Q: The target is a phage tail assembly chaperone protein from an uncultured Caudovirales phage.

Target sequence: MQVRIRTTGAVMYEAELRAWLHENDGPSYDMLTPEVMEAIGVDPVFEGPQATGGTVYQYSQRDGVEQISGNWYTKYILGPVFTDKEAEGDQPAQTAAEQEAAYKATKDAEQSASVRTSRNDKLAQCDWTQLADSTADKTTWATYRQALRDVTVQEGFPWNVTWPVEP

Starting minibinder: QPPRPPSELSPEQRAQIRALAERAGPGASLRALLDAAERLFFEQGYGNLSEEVAEFVAEVKVEVRRRQ

Modelled complex:
């Protein structure tokens, strides 16, 4: 459960609230009831809706709280959000666009590896069809296995992959 | 859209979160730990951090800070 401290606007989880009260000579309590929340001067923070409609690179990222009809809610946006970074010490300046490009390249590489792992697993599951003493239709299964290998050259690779159907 | 992390964490997932908090140290902000946990779970195929996981991250942060 999250709460918002009325006097500061600080938002925290209950474990943090207990620690904050202790550090500031505030009261302890057993259960965080509405009566206790009123006495401490905090408001409950309810769970707001997750952000939706993002790309394959995006996820619902927490972005503070918002007040709707007198109640406080967790706010979510499509993340990650990149902002320009100026040079700092021996760290070079980096634009938001450069950070985004590096992030997308990392995600593409991770997705490519995941697809290759899936492809390799599917190939291993049908390796038996290519053994000399197998009863499988070797030509039909070899066609399927070649389609598996060719997944990495599909136009949609690595994000939109069409998997061949097993014989 | 990838699914949310489950509300009940496995022992391995709990250990991963503790390791994040310990590496970050007692001065780490909750936002920094939540961002790290979100990246960790996103790399594992989850789309967003569940509220229950976020509560556990907050508890671990307080525990790490209290110890040092």
């Amino acid at each position: 459960m999250q709460v918002r401290i009325r006097t500061t606007g600080a938002v925290m989880y209950e474990a943090e609230l207990r620690a904050w009260l202790h550090e500031n000579d505030g009261p302890s309590y057993d259960m965080l009831t509405p009566e206790v929340m009123e006495a401490i001067g905090v408001d409950p923070v309810f769970e707001g809706p997750q952000a939706t409609g993002g790309t394959v690179y995006q996820y619902s990222q927490r972005d503070g709280v918002e007040q709707i009809s007198g109640n406080w809610y967790t706010k979510y946006i499509l993340g990650p959000v990149f902002t320009d970074k100026e040079a700092e010490g021996d760290q070079p300046a980096q634009t938001a666009a450069e950070q985004e490009a590096a992030y997308k390249a990392t995600k593409d590489a991770e997705q490519s590896a995941s697809v290759r792992t899936s492809r390799n697993d599917k190939l291993a599951q049908c390796d038996w069809t290519q053994l000399a003493d197998s009863t499988a239709d070797k030509t039909t299964w070899a066609t399927y296995r070649q389609a598996l290998r060719d997944v990495t050259v599909q136009e949609g690779f690595p994000w939109n992959v069409t998997w061949p159907v097993e014989p | 859209q990838p699914p949310r992390p489950p509300s009940e964490l496995s022992p391995e997932q709990r250990a991963q979160i503790r390791a994040l908090a310990e590496r970050a140290g007692p001065g780490a902000s909750l936002r920094a730990l939540l961002d790290a946990a979100e990246r960790l779970f996103f790399e594992q195929g989850y789309g967003n951090l569940s509220e229950e996981v976020a509560e556990f991250v907050a508890e671990v942060k307080v525990e790490v800070r209290r110890r040092q």

A: All structures and binding changes here are computed predictions, not laboratory measurements.

Q: What do Gln13Leu and Arg14Lys do in the binder's first helix?

A: They are predicted to improve binding, and this candidate becomes the baseline. The starting design has no reliable placement on the target, and neither new residue makes a lasting contact, so contacts do not explain the gain.

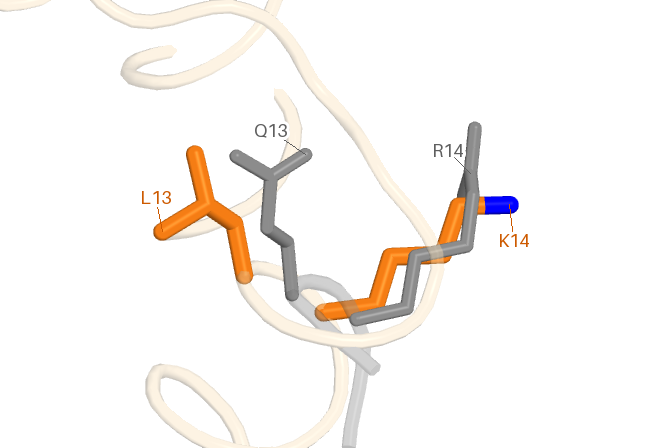
Gln13Leu and Arg14Lys, with old side chains gray and new ones orange; target residues, blue in close-ups, are too distant to appear. Here and below, any dashes link polar atoms that lie close in one sampled model; only those that persist from model to model count as bonds in the text.

Q: What about Glu38Ser with Phe42Val, in the second helix?

A: Predicted binding is much weaker. In the baseline, Glu38 rests against target Tyr59 and Gln61, and Phe42 against target Tyr57, Gln58 and Tyr59. The candidate has no dependable placement, perhaps because smaller side chains leave this surface uncovered.

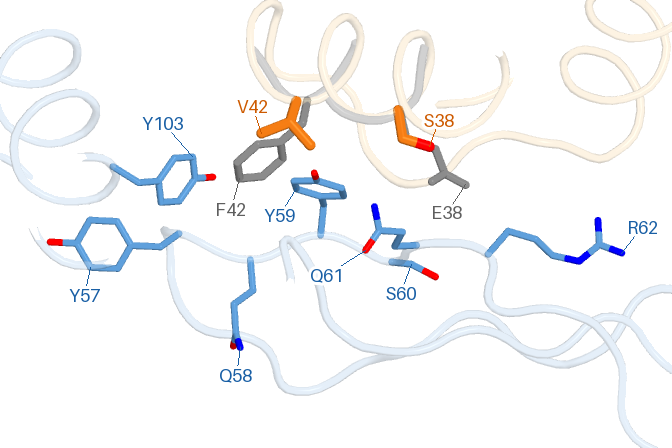
Glu38Ser and Phe42Val overlaid on the baseline pose, near target Tyr57, Tyr59 and Gln61.

Q: And Leu30Tyr with Arg31His, earlier in that helix?

A: The pair is computed to be strongly unfavorable. Leu30 lies against target Tyr13, and Arg31 forms a salt bridge with target Asp63. The docking becomes uncertain; either tyrosine's bulk or histidine's shorter, mostly neutral side chain could be responsible.

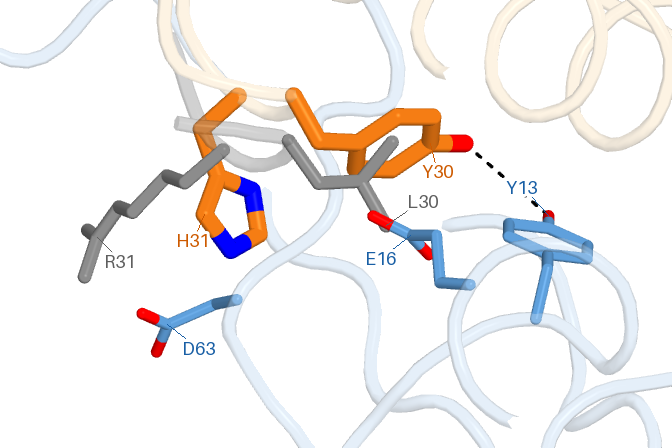
Leu30Tyr and Arg31His beside target Tyr13, Glu16 and Asp63.

Q: How do Ala58Leu and Glu59Arg fare in the third helix?

A: They are predicted to impair binding. Ala58 nestles against target Tyr13 and Glu16, while Glu59 grazes target Ala15. The binder shifts to a different pose, where Leu58 only brushes Ala15 and Arg59 has no consistent partner. Leucine may be too large, though the charge reversal could also matter.

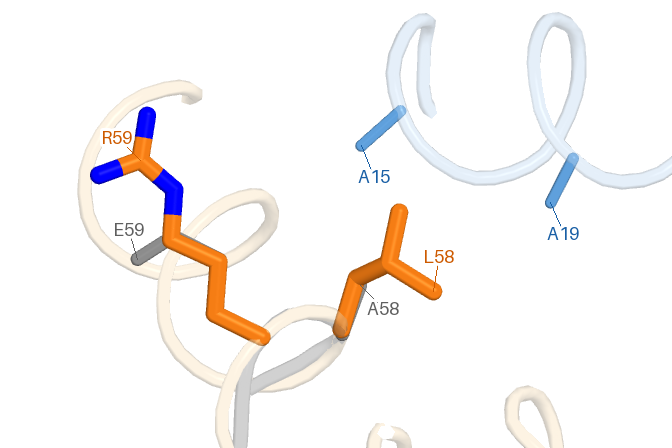
Ala58Leu and Glu59Arg near target Ala15 and Ala19, with the baseline overlaid on the new pose.

Q: What happens with Phe42Met and, in the third helix, Val62Ile?

A: Predicted binding is far weaker, and the placement is unreliable. Methionine removes the flat ring that meets target Tyr57 through Tyr59, while isoleucine adds bulk where Val62 meets target Ala15 and Glu16. Their effects cannot be separated.

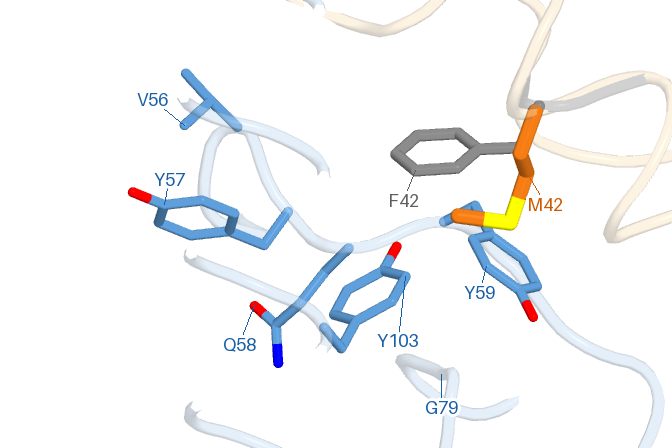
Phe42Met overlaid on the baseline pose, near target Tyr57, Gln58 and Tyr59.

Q: What does Ala54Asp do in the third helix?

A: It is predicted to impair binding severely. Ala54 lightly touches target Tyr13, and with aspartate no clear pose emerges. Pressing a charge against that aromatic ring probably costs hydration with little in return.

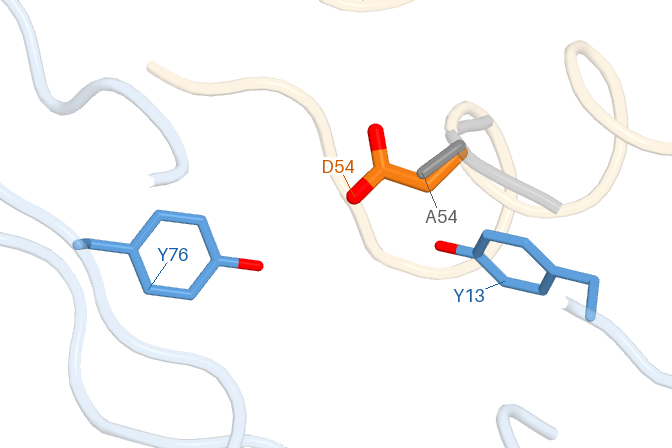
Ala54Asp beside target Tyr13 and Tyr76.

Q: And Glu38Asp?

A: It is computed to be unfavorable, with uncertain docking. Aspartate keeps the charge but is one carbon shorter, suggesting that length matters where Glu38 lies along target Tyr59 and Gln61.

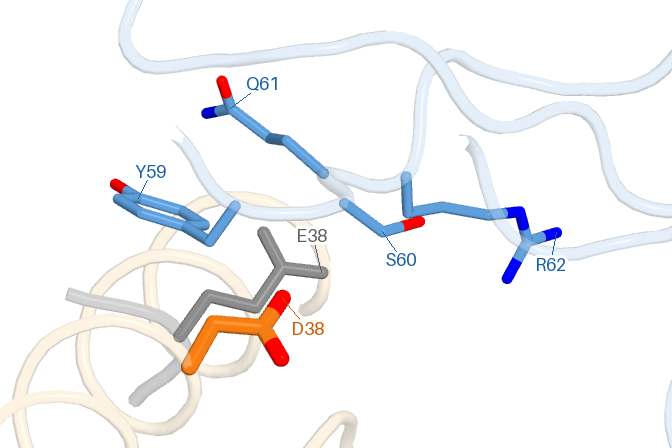
Glu38Asp beside target Tyr59, Ser60, Gln61 and Arg62.

Q: What about Phe42Asp with Glu51Asp, in the third helix?

A: Predicted binding is much weaker, with no trustworthy pose. Phe42's hydrophobic ring gives way to a small charged group. Glu51 hydrogen bonds to target Gln2 and Tyr13, which aspartate may struggle to reach. Either change could be costly.

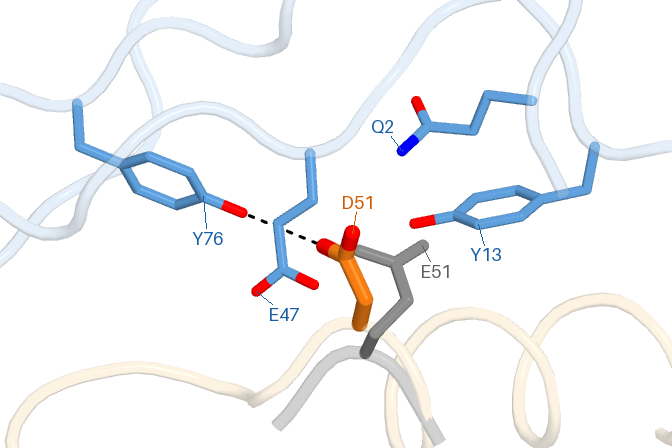
Glu51Asp beside target Gln2, Tyr13, Glu47 and Tyr76.

Q: How does Leu30Phe fare?

A: It is computed to be highly unfavorable. Leucine fits against target Tyr13, whereas phenylalanine leaves the binder without a settled position. Both are hydrophobic, so shape seems to matter.

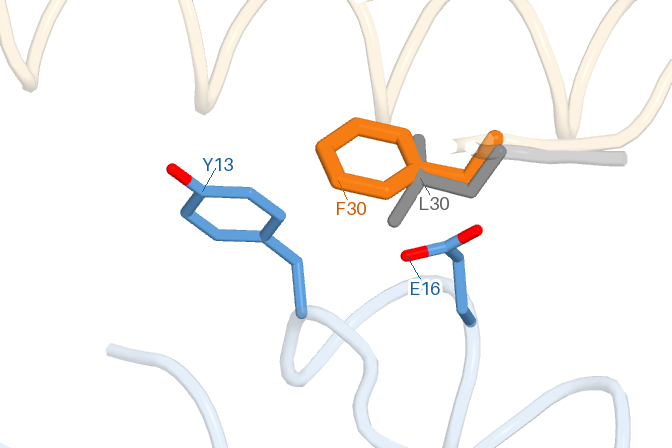
Leu30Phe beside target Tyr13 and Glu16.

Q: And Leu30Trp?

A: This is predicted to impair binding, though less than phenylalanine. Leucine's fit against target Tyr13 again gives way to uncertain docking. Rigid rings appear ill suited here, but size alone cannot explain the order, since tryptophan is larger.

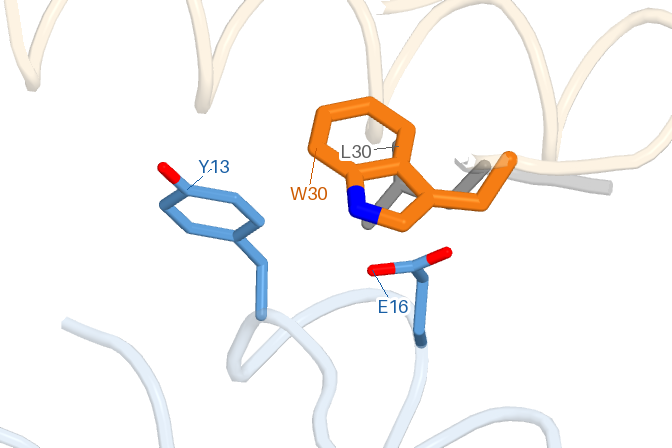
Leu30Trp beside target Tyr13 and Glu16.

Q: What does Glu51Asp do alone?

A: Predicted binding is far weaker, and the pose is unresolved even with Phe42 intact. The charge is unchanged, so glutamate's reach to target Gln2 and Tyr13 probably matters, despite the like charge of nearby target Glu47.

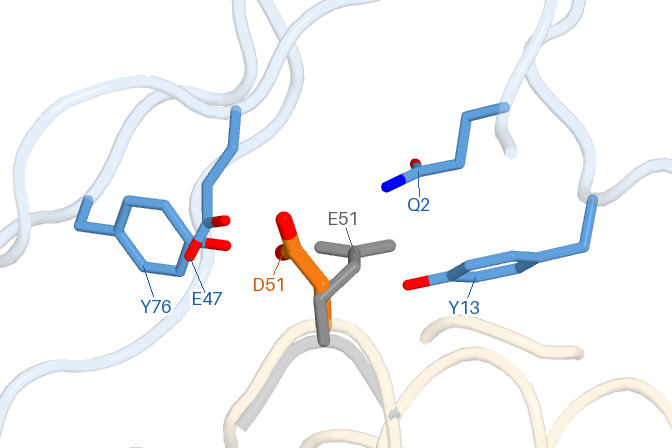
Glu51Asp overlaid on the baseline pose, near target Gln2, Tyr13 and Glu47.

Q: What about Pro6Leu, in the binder's opening loop?

A: It is predicted to improve binding greatly, and joins Leu13 and Lys14 in the baseline. Neither proline nor leucine holds a contact with the target, although binder Leu30 now also meets target Glu16. Replacing rigid proline might let the binder settle differently, but the contacts leave so large a gain mostly unexplained.

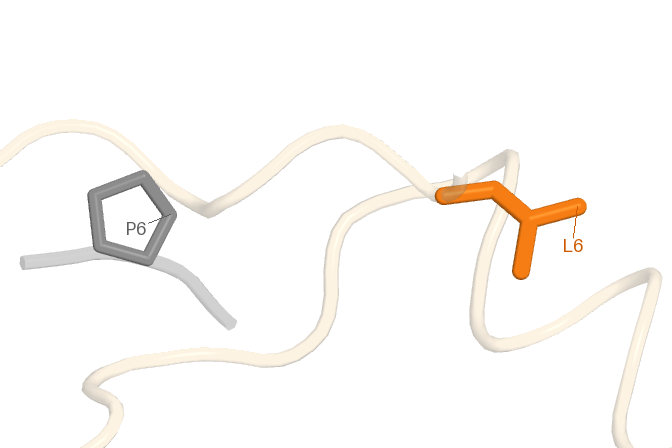
Pro6Leu, with the earlier binder overlaid on the new pose and no target residue close enough to show.

Q: What does Arg39Asp do in the second helix?

A: It is computed to be strongly unfavorable. Arg39 only skims target Tyr59, yet aspartate leaves no convincing pose. That light contact explains little; placing another negative charge among the binder's acidic residues may contribute.

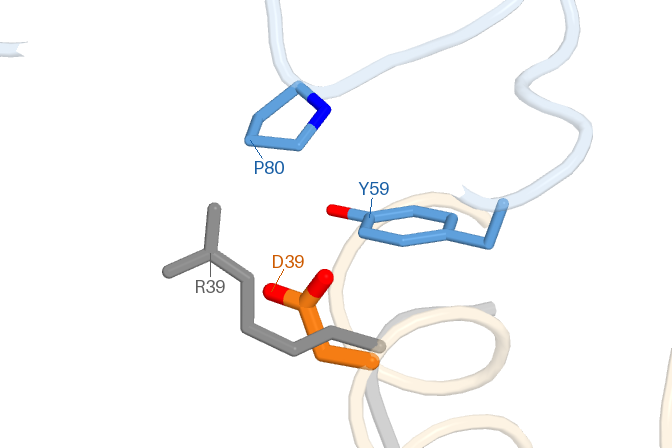
Arg39Asp overlaid on the baseline pose, near target Tyr59 and Pro80.

Q: And Glu51Leu with Glu55Asn, a helical turn apart?

A: Predicted binding is much weaker, and the docking is doubtful. Leucine cannot make Glu51's hydrogen bonds to target Gln2 and Tyr13. Glu55 hydrogen bonds to the target's Met1 backbone and leans on Tyr13, which the shorter asparagine may not manage.

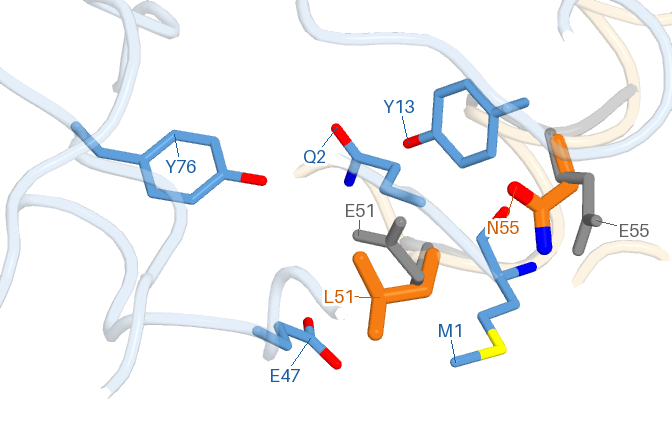
Glu51Leu and Glu55Asn overlaid on the baseline pose, near target Met1, Gln2 and Tyr13.

Q: What about Glu51Asp with Lys61His, also in the third helix?

A: They are predicted to impair binding sharply, leaving no reliable placement. Histidine is unlikely to sustain Lys61's salt bridge with target Glu16. However, Glu51Asp alone is very unfavorable on the earlier baseline, so histidine's share is unknown.

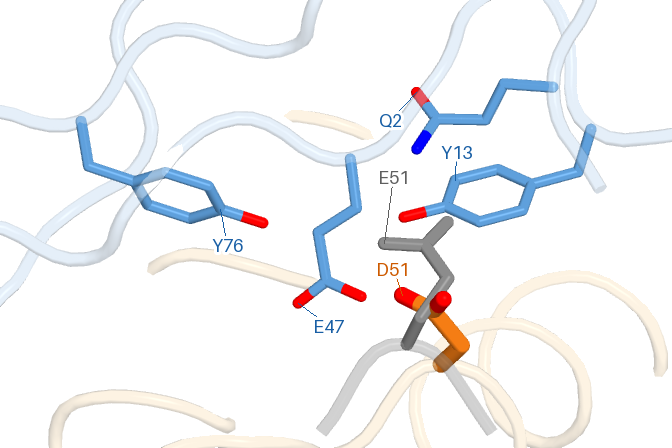
Glu51Asp beside target Gln2, Tyr13, Glu47 and Tyr76.

Q: How does Asp35Glu fare in the second helix?

A: It is computed to be favorable and enters the baseline. Asp35 just brushes target Gln61 and Arg62, while Glu35 lies against Gln61 and hydrogen bonds to it. The extra carbon apparently brings the carboxylate within reach.

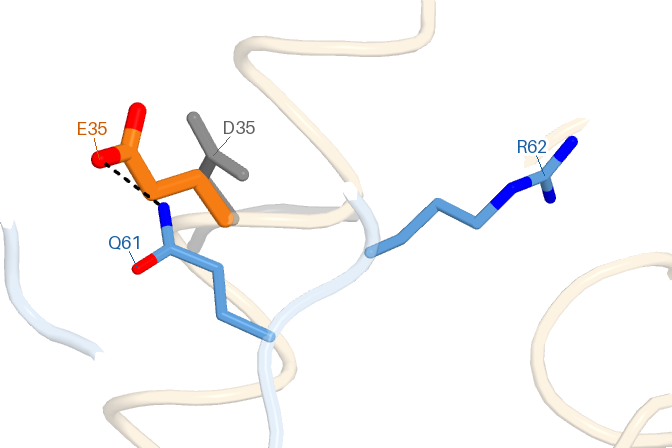
Asp35Glu beside target Gln61 and Arg62.

Q: What happens with Glu38Gln and Glu51Ser?

A: Predicted binding is far weaker. Gln38 still touches target Tyr59 but loses Glu38's contact with Gln61 and its hydrogen bond to the Arg62 backbone. Ser51 merely grazes target Tyr13 and Glu47, giving up hydrogen bonds to Gln2, Tyr13 and Tyr76.

Elsewhere, hydrogen bonds from binder Glu35 to target Gln61 and from the binder's Leu49 backbone to target Gln50 vanish, as does binder Glu43's salt bridge with target Lys107. The pair seems to loosen the wider interface.

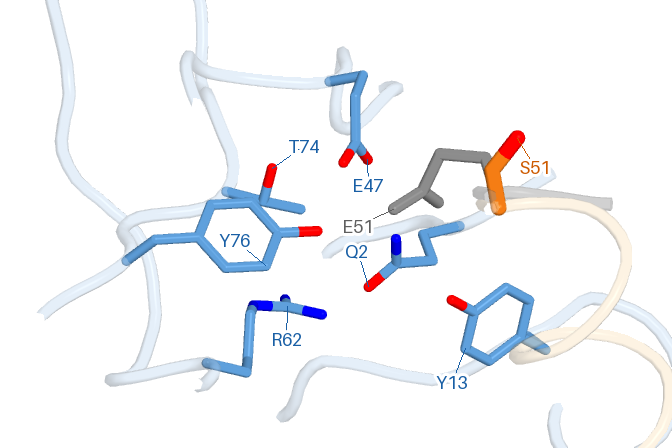
Glu51Ser beside target Gln2, Tyr13, Glu47 and Tyr76.

Q: And Glu38Asp on this baseline?

A: It is again predicted to impair binding. Asp38 retains the contacts with target Tyr59, Gln61 and the Arg62 backbone, but binder Glu35 loses target Gln61, and binder Leu49 loses its backbone hydrogen bond to target Gln50. Keeping the shorter side chain engaged may pull the binder out of alignment.

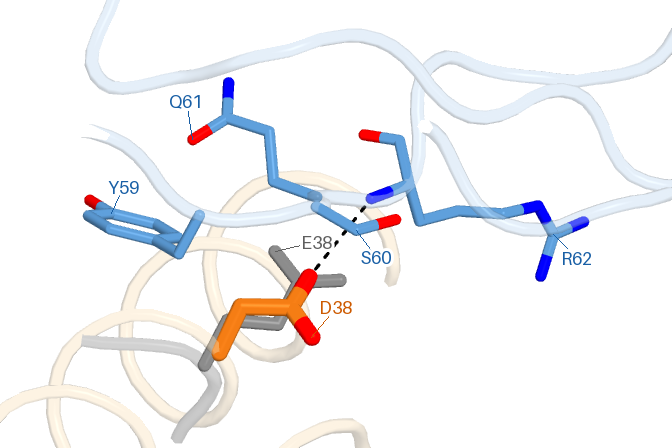
Glu38Asp beside target Tyr59, Gln61 and Arg62.

Q: Which design is best overall?

A: The baseline carrying Pro6Leu, Gln13Leu, Arg14Lys and Asp35Glu. Its predicted binding is much stronger than the starting design's, and its interface is modelled with confidence.

Final sequence: QPPRPLSELSPELKAQIRALAERAGPGASLRALLEAAERLFFEQGYGNLSEEVAEFVAEVKVEVRRRQ

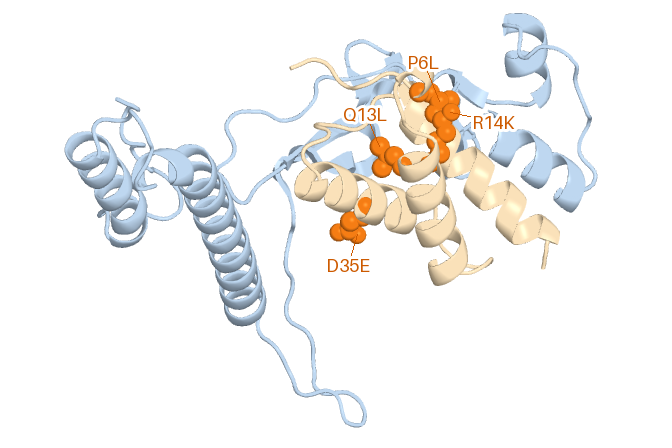
The final complex, with the target pale blue, the binder pale orange and the substituted side chains as orange spheres.

Q: What does this target want from a binder?

A: The predictions favor an interface carried by the binder's second and third helices. Around target Tyr13, they favor leucine at binder position 30, alanine at 54 and a long hydrogen-bonding glutamate at 51. Along target Tyr57 through Arg62, they favor glutamates at binder positions 35 and 38, with Arg39 beside them.

The binder's aromatic Phe42, small Ala58 and Val62, and hydrogen-bonding Glu55 also line the modelled interface, though they are changed only in pairs. Salt bridges join binder Arg31, Glu43, Lys61 and Arg65 to target Asp63, Lys107, Glu16 and Glu23, respectively, with their individual worth untested. Away from the interface, the predictions favor Leu6 and the Leu13 and Lys14 pair.

They disfavor aromatic rings at binder position 30, aspartate at 39 or 54, and shortening the glutamates at 38 or 51, even when the charge is preserved.